The target is a universal stress protein from Pleurocapsales.

Target sequence: MFNKILVAIDYSPGSKQVFDQALSLAKADQGNLILLHVLSIEEDDPAITPYLRQRKDHCIHVDSRIMRRANEVYDQEWFAWKQQGIRILRHFTEQAIAGGISTEFSQITGHPGSTICEFAHSCHANVIVIGRSGHSGLKEMFLGSVSNYVIHYAPCSILLVHTPVLKSTSPQSIEKQIYA

Starting nanobody sequence: QVQLVESGGALVQPGGSLRLSCAASGFISGIDIMRWYRQAPGKEREWVAAIETGDGSTTYEDSVKGRFTISRDDARNTVYLQMNSLKPEDTAVYYCAAEVLIDDGGTDIITARIHWGQGTQVTVSS

A model of the two together, with the target as the first chain:
Amino acid sequence: MFNKILVAIDYSPGSKQVFDQALSLAKADQGNLILLHVLSIEEDDPAITPYLRQRKDHCIHVDSRIMRRANEVYDQEWFAWKQQGIRILRHFTEQAIAGGISTEFSQITGHPGSTICEFAHSCHANVIVIGRSGHSGLKEMFLGSVSNYVIHYAPCSILLVHTPVLKSTSPQSIEKQIYA
Amino acid sequence: QVQLVESGGALVQPGGSLRLSCAASGFISGIDIMRWYRQAPGKEREWVAAIETGDGSTTYEDSVKGRFTISRDDARNTVYLQMNSLKPEDTAVYYCAAEVLIDDGGTDIITARIHWGQGTQVTVSS
């Protein structure tokens, strides 16, 4: 019986399918959901732009006001990205509560695969629910790097949810699919 | 720990009005959103209304829009649900819930937990 279910949520449209399967499992077993969103530094961090990296290759004196302004833009974009993830987590939490399922959520910055496994251990999850597909334009010959890592290192059972490759990656289209 | 105590549930006639209260106590500084839910006999618990503690934004389930109003008294840490034009379909146990955000600071971990009250019975019948 799966009474503590960790659900890995990301910004992809497939997260709705992942959540729906986890909710169905929780209803069947009268389990609890723990929703986890991992902010990946390499994929989600807006901090590094090509022109900032290129500037460090030249001996240029940078005005402190220019550097401060660049940091302010970075902080605003990172905050907005975090808030988007929190809104998604809240949306799914509200759906789970409406279905009678006790739910909490966490957002953690880190490498997705290791963070999911470490958090599953620390919260004593009985099962991890994650998506297995994310490749566009290719046959599904590969697990994603996150799901592959989790399969090899998870401290508990795993439910892989098939998430078909989606054509749209616009923020509006993704939100429509998540919030449907 | 956050504690929630609902009050104000009663028997009322159709078309009547009722105001529910939810008093929050304990570690209340982390409450981010207060919500009302209801559960009729033999049905799933359903969301009714929500209020955000930051900006006071309110949202409502479609069947109660225009009839129910959620509000907050920050000085008393109390959330209200004003229910007007009550219908027999509004008969349910009404639950208050608080979403508490816990920010672990230097590790960029944000956790949300949901705390529930005990519920208060609202019955609408002639």

All structures and binding outcomes here are computed predictions, not measurements.

## Candidate 1: R113N

Carrying R113N, the binder is predicted to bind worse than the starting design, which stays the reference. Arg113, in the binder's CDR3 loop, forms a salt bridge with target Glu104. The variant cannot be placed reliably, but a short, neutral asparagine presumably forfeits that charge pairing.

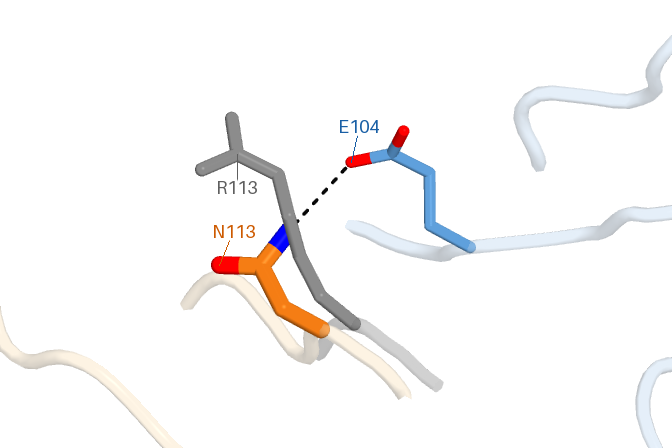
R113N beside target Glu104, with the old side chain in gray, the new one in orange and the target in blue. Dashes in these pictures mark polar contacts in a single prediction; the text counts only contacts that most of the models share.

## Candidate 2: I109R

In this model, I109R appears to improve binding, and the variant becomes the reference. In CDR3, Ile109 rests against target Ile108; arginine keeps that contact and also reaches Phe119 on a target helix. Its greater length or its positive charge could account for the gain.

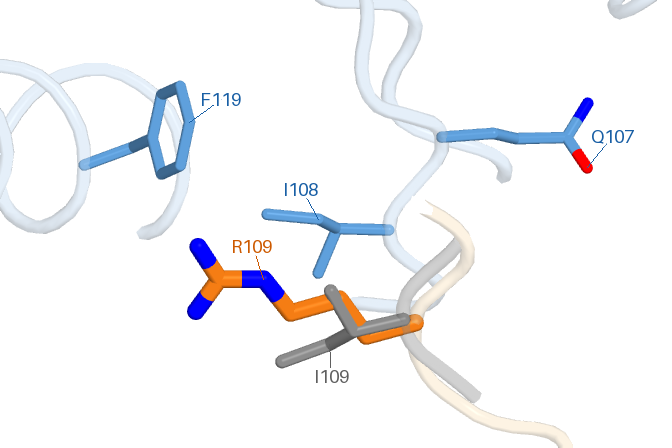
I109R with target Gln107, Ile108 and Phe119.

## Candidate 3: I110N

I110N pushes predicted binding sharply downward and is dropped. The binder's Ile110 hydrogen-bonds to target Gln107 through the main chain, pairing CDR3 with a target strand. No dependable complex emerges with asparagine. Isoleucine is hydrophobic and favors an extended backbone, so it may support this pairing much better.

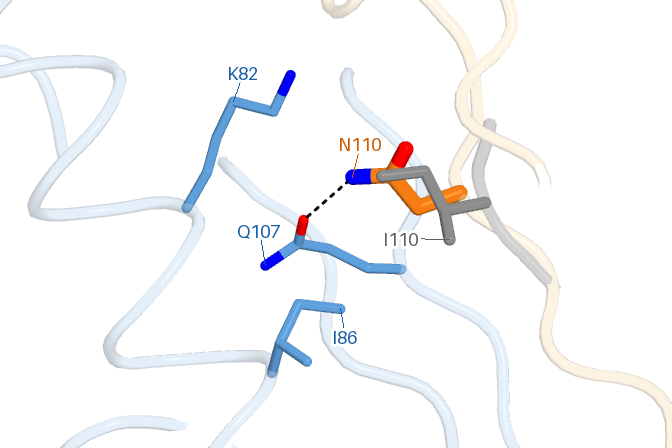
I110N with target Lys82, Ile86 and Gln107.

## Candidate 4: T111I

With T111I, the binder is expected to bind worse than the reference. Thr111 in CDR3 hydrogen-bonds to target Ser106, whereas isoleucine only grazes target Phe105 and Ser106. Threonine and isoleucine are both beta-branched, which points to the missing hydroxyl as the likely cost.

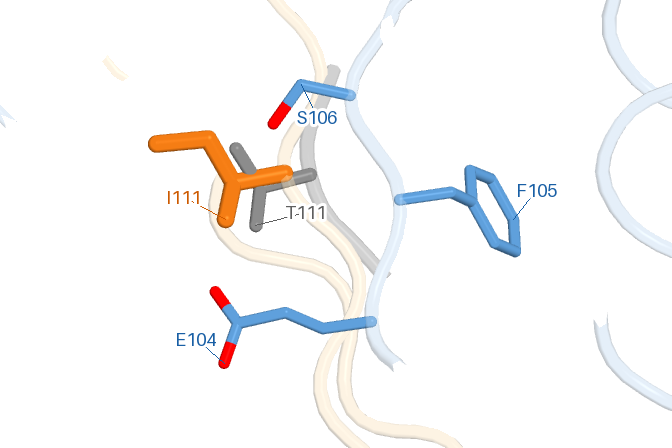
T111I with target Glu104, Phe105 and Ser106.

## Candidate 5: E99D+D108R+R109N+I114R

In the prediction, E99D+D108R+R109N+I114R leaves the binder far worse at binding. In the reference CDR3, Glu99 forms a salt bridge with target Arg90 and leans on target Phe105, while Asp108 bonds to the backbone of target Thr109. Binder Arg109 covers target Ile108 and Phe119, and binder Ile114 skims target Ile97 and Thr103. The variant has no trustworthy placement, and no single mutation can be blamed.

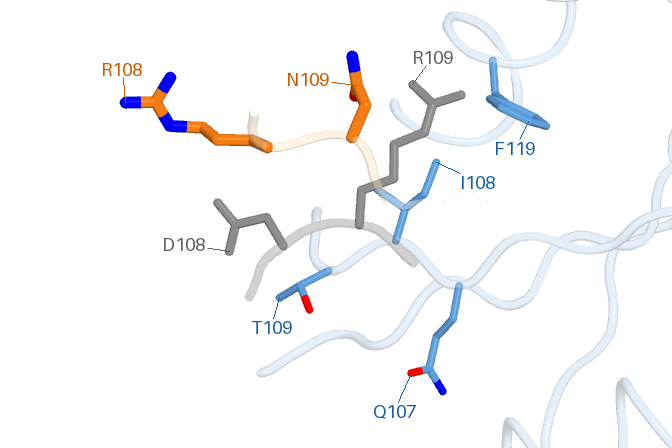
D108R and R109N, laid onto the earlier design's pose, with target Gln107, Ile108, Thr109 and Phe119.

## Candidate 6: I33E+R35K+D108N+R109W

Basically, I33E+R35K+D108N+R109W sends computed binding steeply down. In CDR1, Ile33 lightly touches target Arg90, and Arg35 forms a salt bridge with target Glu94. The CDR3 mutations replace the partners of target Thr109, Ile108 and Phe119. Altering charges in both loops may be too disruptive, though the complex is too uncertain to show how.

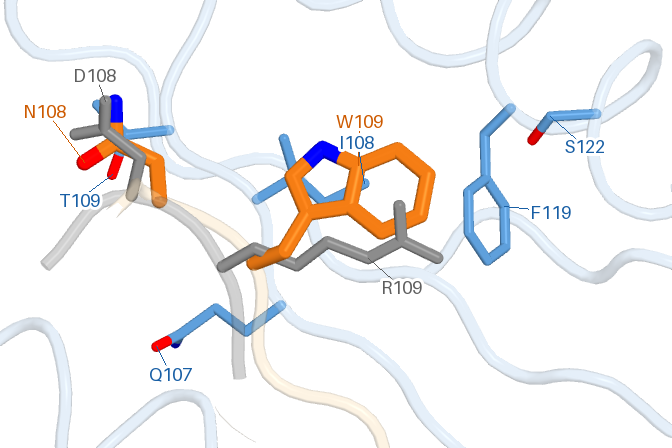
R109W and D108N with target Gln107, Ile108, Thr109, Phe119 and Ser122.

## Candidate 7: D32W+I33W+I110H+I114F

Carrying D32W+I33W+I110H+I114F, the binder is predicted to bind far worse. Tryptophans replace binder Asp32, which forms a salt bridge with target Arg90, and its neighbor Ile33. Rings also replace the strand-pairing Ile110 and the loosely contacting Ile114 in CDR3. Crowding is plausible, but there is no reliable structure in which to check it.

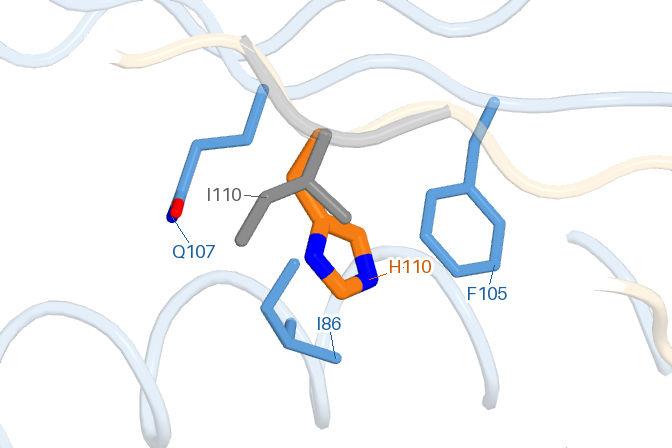
I110H with target Ile86, Phe105 and Gln107.

## Candidate 8: I33V+D108E+R109G+I110L

In this model, I33V+D108E+R109G+I110L appears to weaken binding greatly, leaving no well-defined complex. Three mutations are conservative, at binder positions facing target Arg90, Thr109 and Gln107. Glycine, however, removes the side chain lying on target Ile108 and Phe119 and could loosen the paired strand. That makes R109G a suspect, although its effect is not isolated.

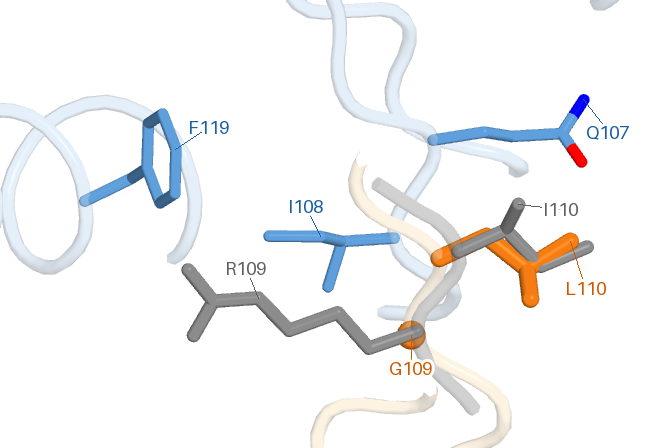
I110L and R109G with target Gln107, Ile108 and Phe119.

## Candidate 9: D108H

D108H moves predicted binding essentially nowhere, so the reference keeps Asp108. Histidine preserves the main-chain hydrogen bond to target Thr109 and adds packing against that residue, without evident benefit. The backbone seems to matter more than the side chain at this CDR3 position.

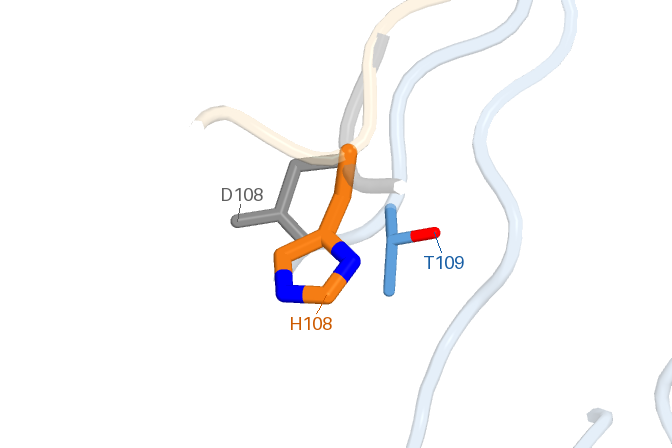
D108H with target Thr109.

## Candidate 10: T107V

With T107V, the binder is expected to bind like the reference, and the mutation is not kept. Thr107 in CDR3 only brushes target Lys82 and Thr109, and valine brushes Lys82 alone. With so little contact, the hydroxyl probably has little to contribute.

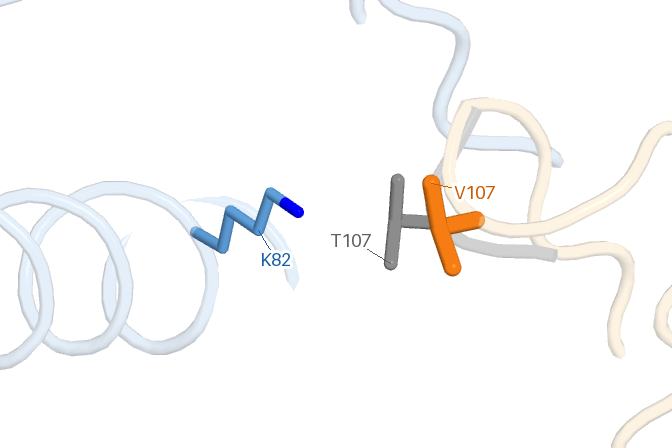
T107V with target Lys82.

## Candidate 11: A112G

As modelled, A112G leaves the binder better at binding, and it joins I109R in the reference. Ala112 in CDR3 both hydrogen-bonds to the backbone of target Phe105 and packs against it. Glycine keeps only the bond, while binder Leu101 now settles against Phe105. Removing the methyl group may make room for this larger hydrophobic partner.

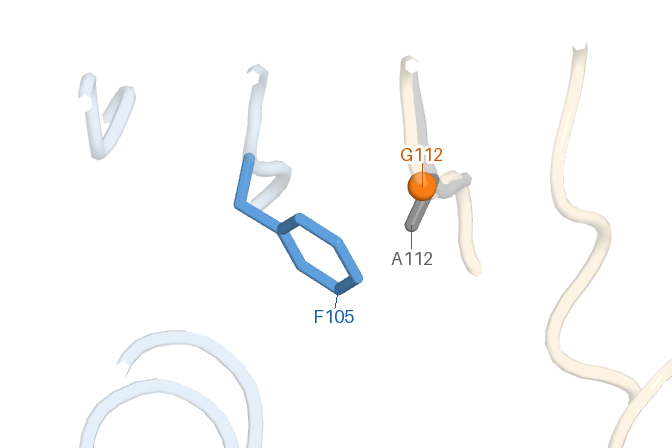
A112G with target Phe105.

## Candidate 12: I33V+L101Y+I110R+R113S

I33V+L101Y+I110R+R113S drives computed binding far below the reference. There, binder Ile33 and Leu101 lie against target Arg90 and Phe105, while binder Ile110 and Arg113 pair with target Gln107 and Glu104, respectively. The variant's contacts cannot be read with confidence. The loss fits the earlier single mutations at 110 and 113, though all four may contribute.

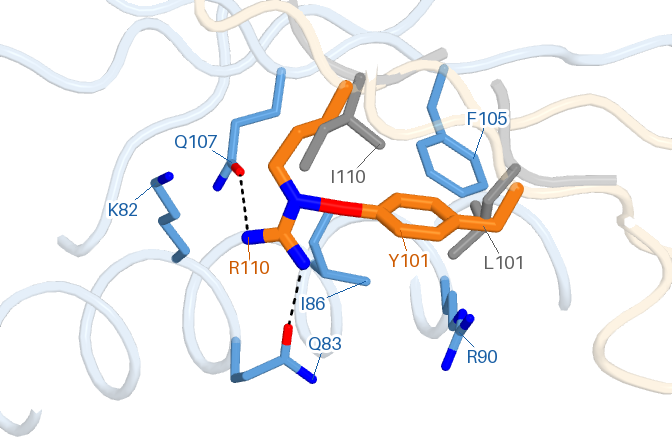
I110R and L101Y with target Lys82, Gln83, Ile86, Arg90, Phe105 and Gln107.

## Candidate 13: R109K

Carrying R109K, the binder is predicted to bind about as well as the reference, which retains arginine. Lysine stays against target Ile108 but gives up target Phe119, and binder Arg35 loses its packing against target Glu94. The Phe119 contact therefore looks dispensable, and a long, positive side chain may be what counts.

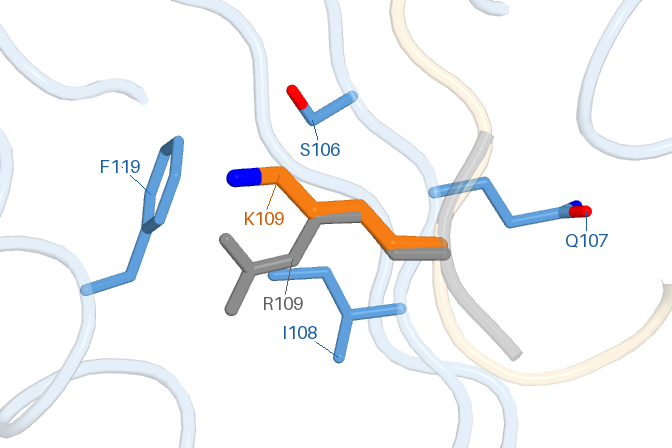
R109K with target Ser106, Gln107, Ile108 and Phe119.

## Candidate 14: I110K

In this model, I110K appears to make binding worse. The backbone bond to target Gln107 survives, although binder Ile33 no longer packs against target Arg90. The local contacts do not explain the decline. As with asparagine, losing a hydrophobic, beta-branched residue may destabilize the binder's strand.

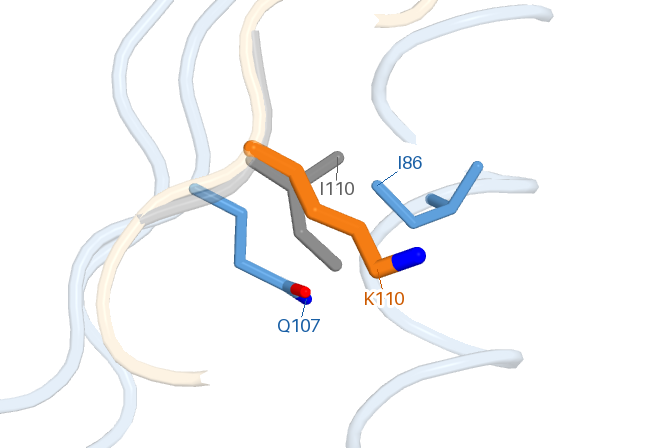
I110K with target Ile86 and Gln107.

## Candidate 15: T111E

Basically, T111E pushes predicted binding downward. Glutamate loses the hydrogen bond to target Ser106 and makes only glancing contact there and at target Phe105. Framework Tyr37 also loses a hydrogen bond to target Glu94, while binder Ile114 gains packing on target Ile97. Together with T111I, this suggests that the site prefers a small hydroxyl-bearing residue.

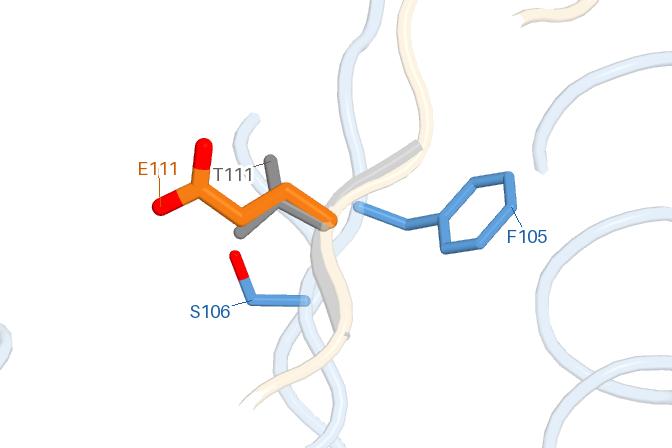
T111E with target Phe105 and Ser106.

## Candidate 16: R35W

With R35W, the binder is expected to bind worse than the reference. Arg35 in CDR1 sits near the like charge of target Arg90, but packs against target Glu94 and forms a salt bridge with it. Tryptophan trades all this for packing on Arg90. Binder Tyr37 again loses its bond to Glu94 as binder Ile114 meets target Ile97. The polar contacts with Glu94 seem worth more than the new packing.

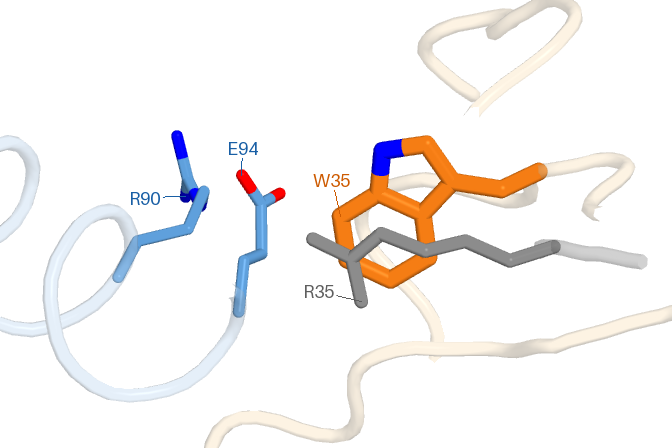
R35W with target Arg90 and Glu94.

## Candidate 17: D32E+D55S+G105I+D108G

In the prediction, D32E+D55S+G105I+D108G leaves the binder better at binding, and all four mutations enter the reference. Binder Glu32 scarcely reaches target Arg90, where Asp32 makes a salt bridge. Positions 55 in CDR2 and 105 in CDR3 have no consistent target contact before or after.

Binder Gly108 keeps the backbone bond to target Thr109 but sheds Asp108's other contacts in the preceding reference: a salt bridge to target Lys82, plus packing and a further hydrogen bond with Thr109. These contacts do not explain the gain, and no mutation can be credited alone.

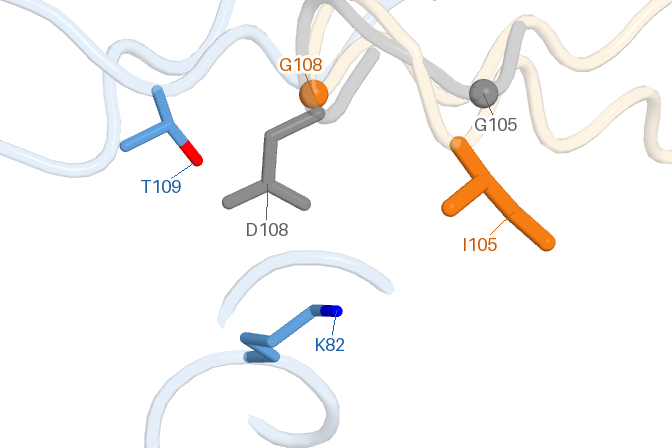
D108G and G105I with target Lys82 and Thr109.

## Candidate 18: T107V

On this background, T107V leaves computed binding about where it is and is not adopted. Neither threonine nor valine makes lasting contact with the target from this CDR3 position, which probably explains the indifference.

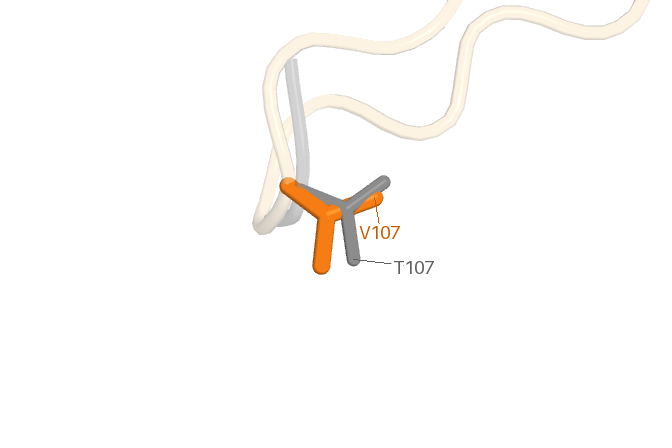
T107V, with no target residue close enough to be drawn.

## The overall best design

The best design is candidate 17, carrying D32E+D55S+G105I+D108G+I109R+A112G relative to the start. It is predicted to bind far better than the starting nanobody, with moderate confidence in the modelled interface.

Final sequence: QVQLVESGGALVQPGGSLRLSCAASGFISGIEIMRWYRQAPGKEREWVAAIETGSGSTTYEDSVKGRFTISRDDARNTVYLQMNSLKPEDTAVYYCAAEVLIDDIGTGRITGRIHWGQGTQVTVSS

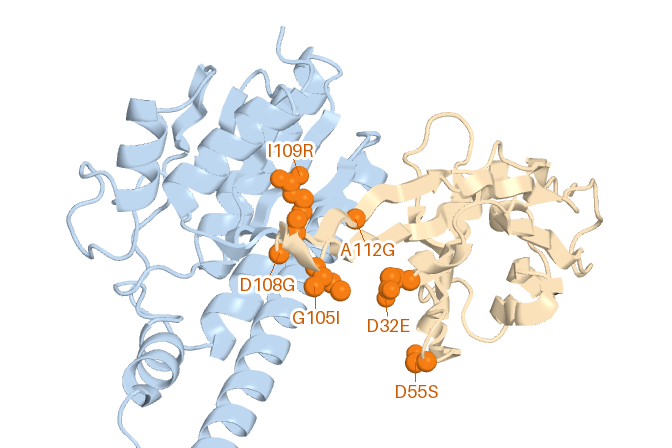
The whole final complex, with the target in pale blue, the binder in pale orange and side chains that differ from the start as orange spheres.

## What this target wants

The predictions favor a CDR3 that runs along the target's strand, with binder positions 108, 110 and 112 bonding through the backbone to target Thr109, Gln107 and Phe105. Binder position 108 tolerates several residues, 110 does best with isoleucine among those tried, and 112 prefers glycine to alanine, with Leu101 covering target Phe105. Alongside these, the binder is best served by a long, positive residue at 109 against target Ile108, threonine at 111 for target Ser106, and arginine at 113 for target Glu104.

On the target helix, the favored design pairs binder Arg35 with target Glu94 and binder Glu99 with target Arg90. Binder Ile33 also rests on Arg90, while binder Tyr37, Ile114 and Trp116 gather around target Ile97. Of these binder residues, only Arg35 is tested alone.

The predictions argue against polar replacements at binder position 110, removing the hydroxyl at 111, and giving up the salt bridges at 35 or 113. They also disfavor changing several interface residues at once when 109 or 110 is among them.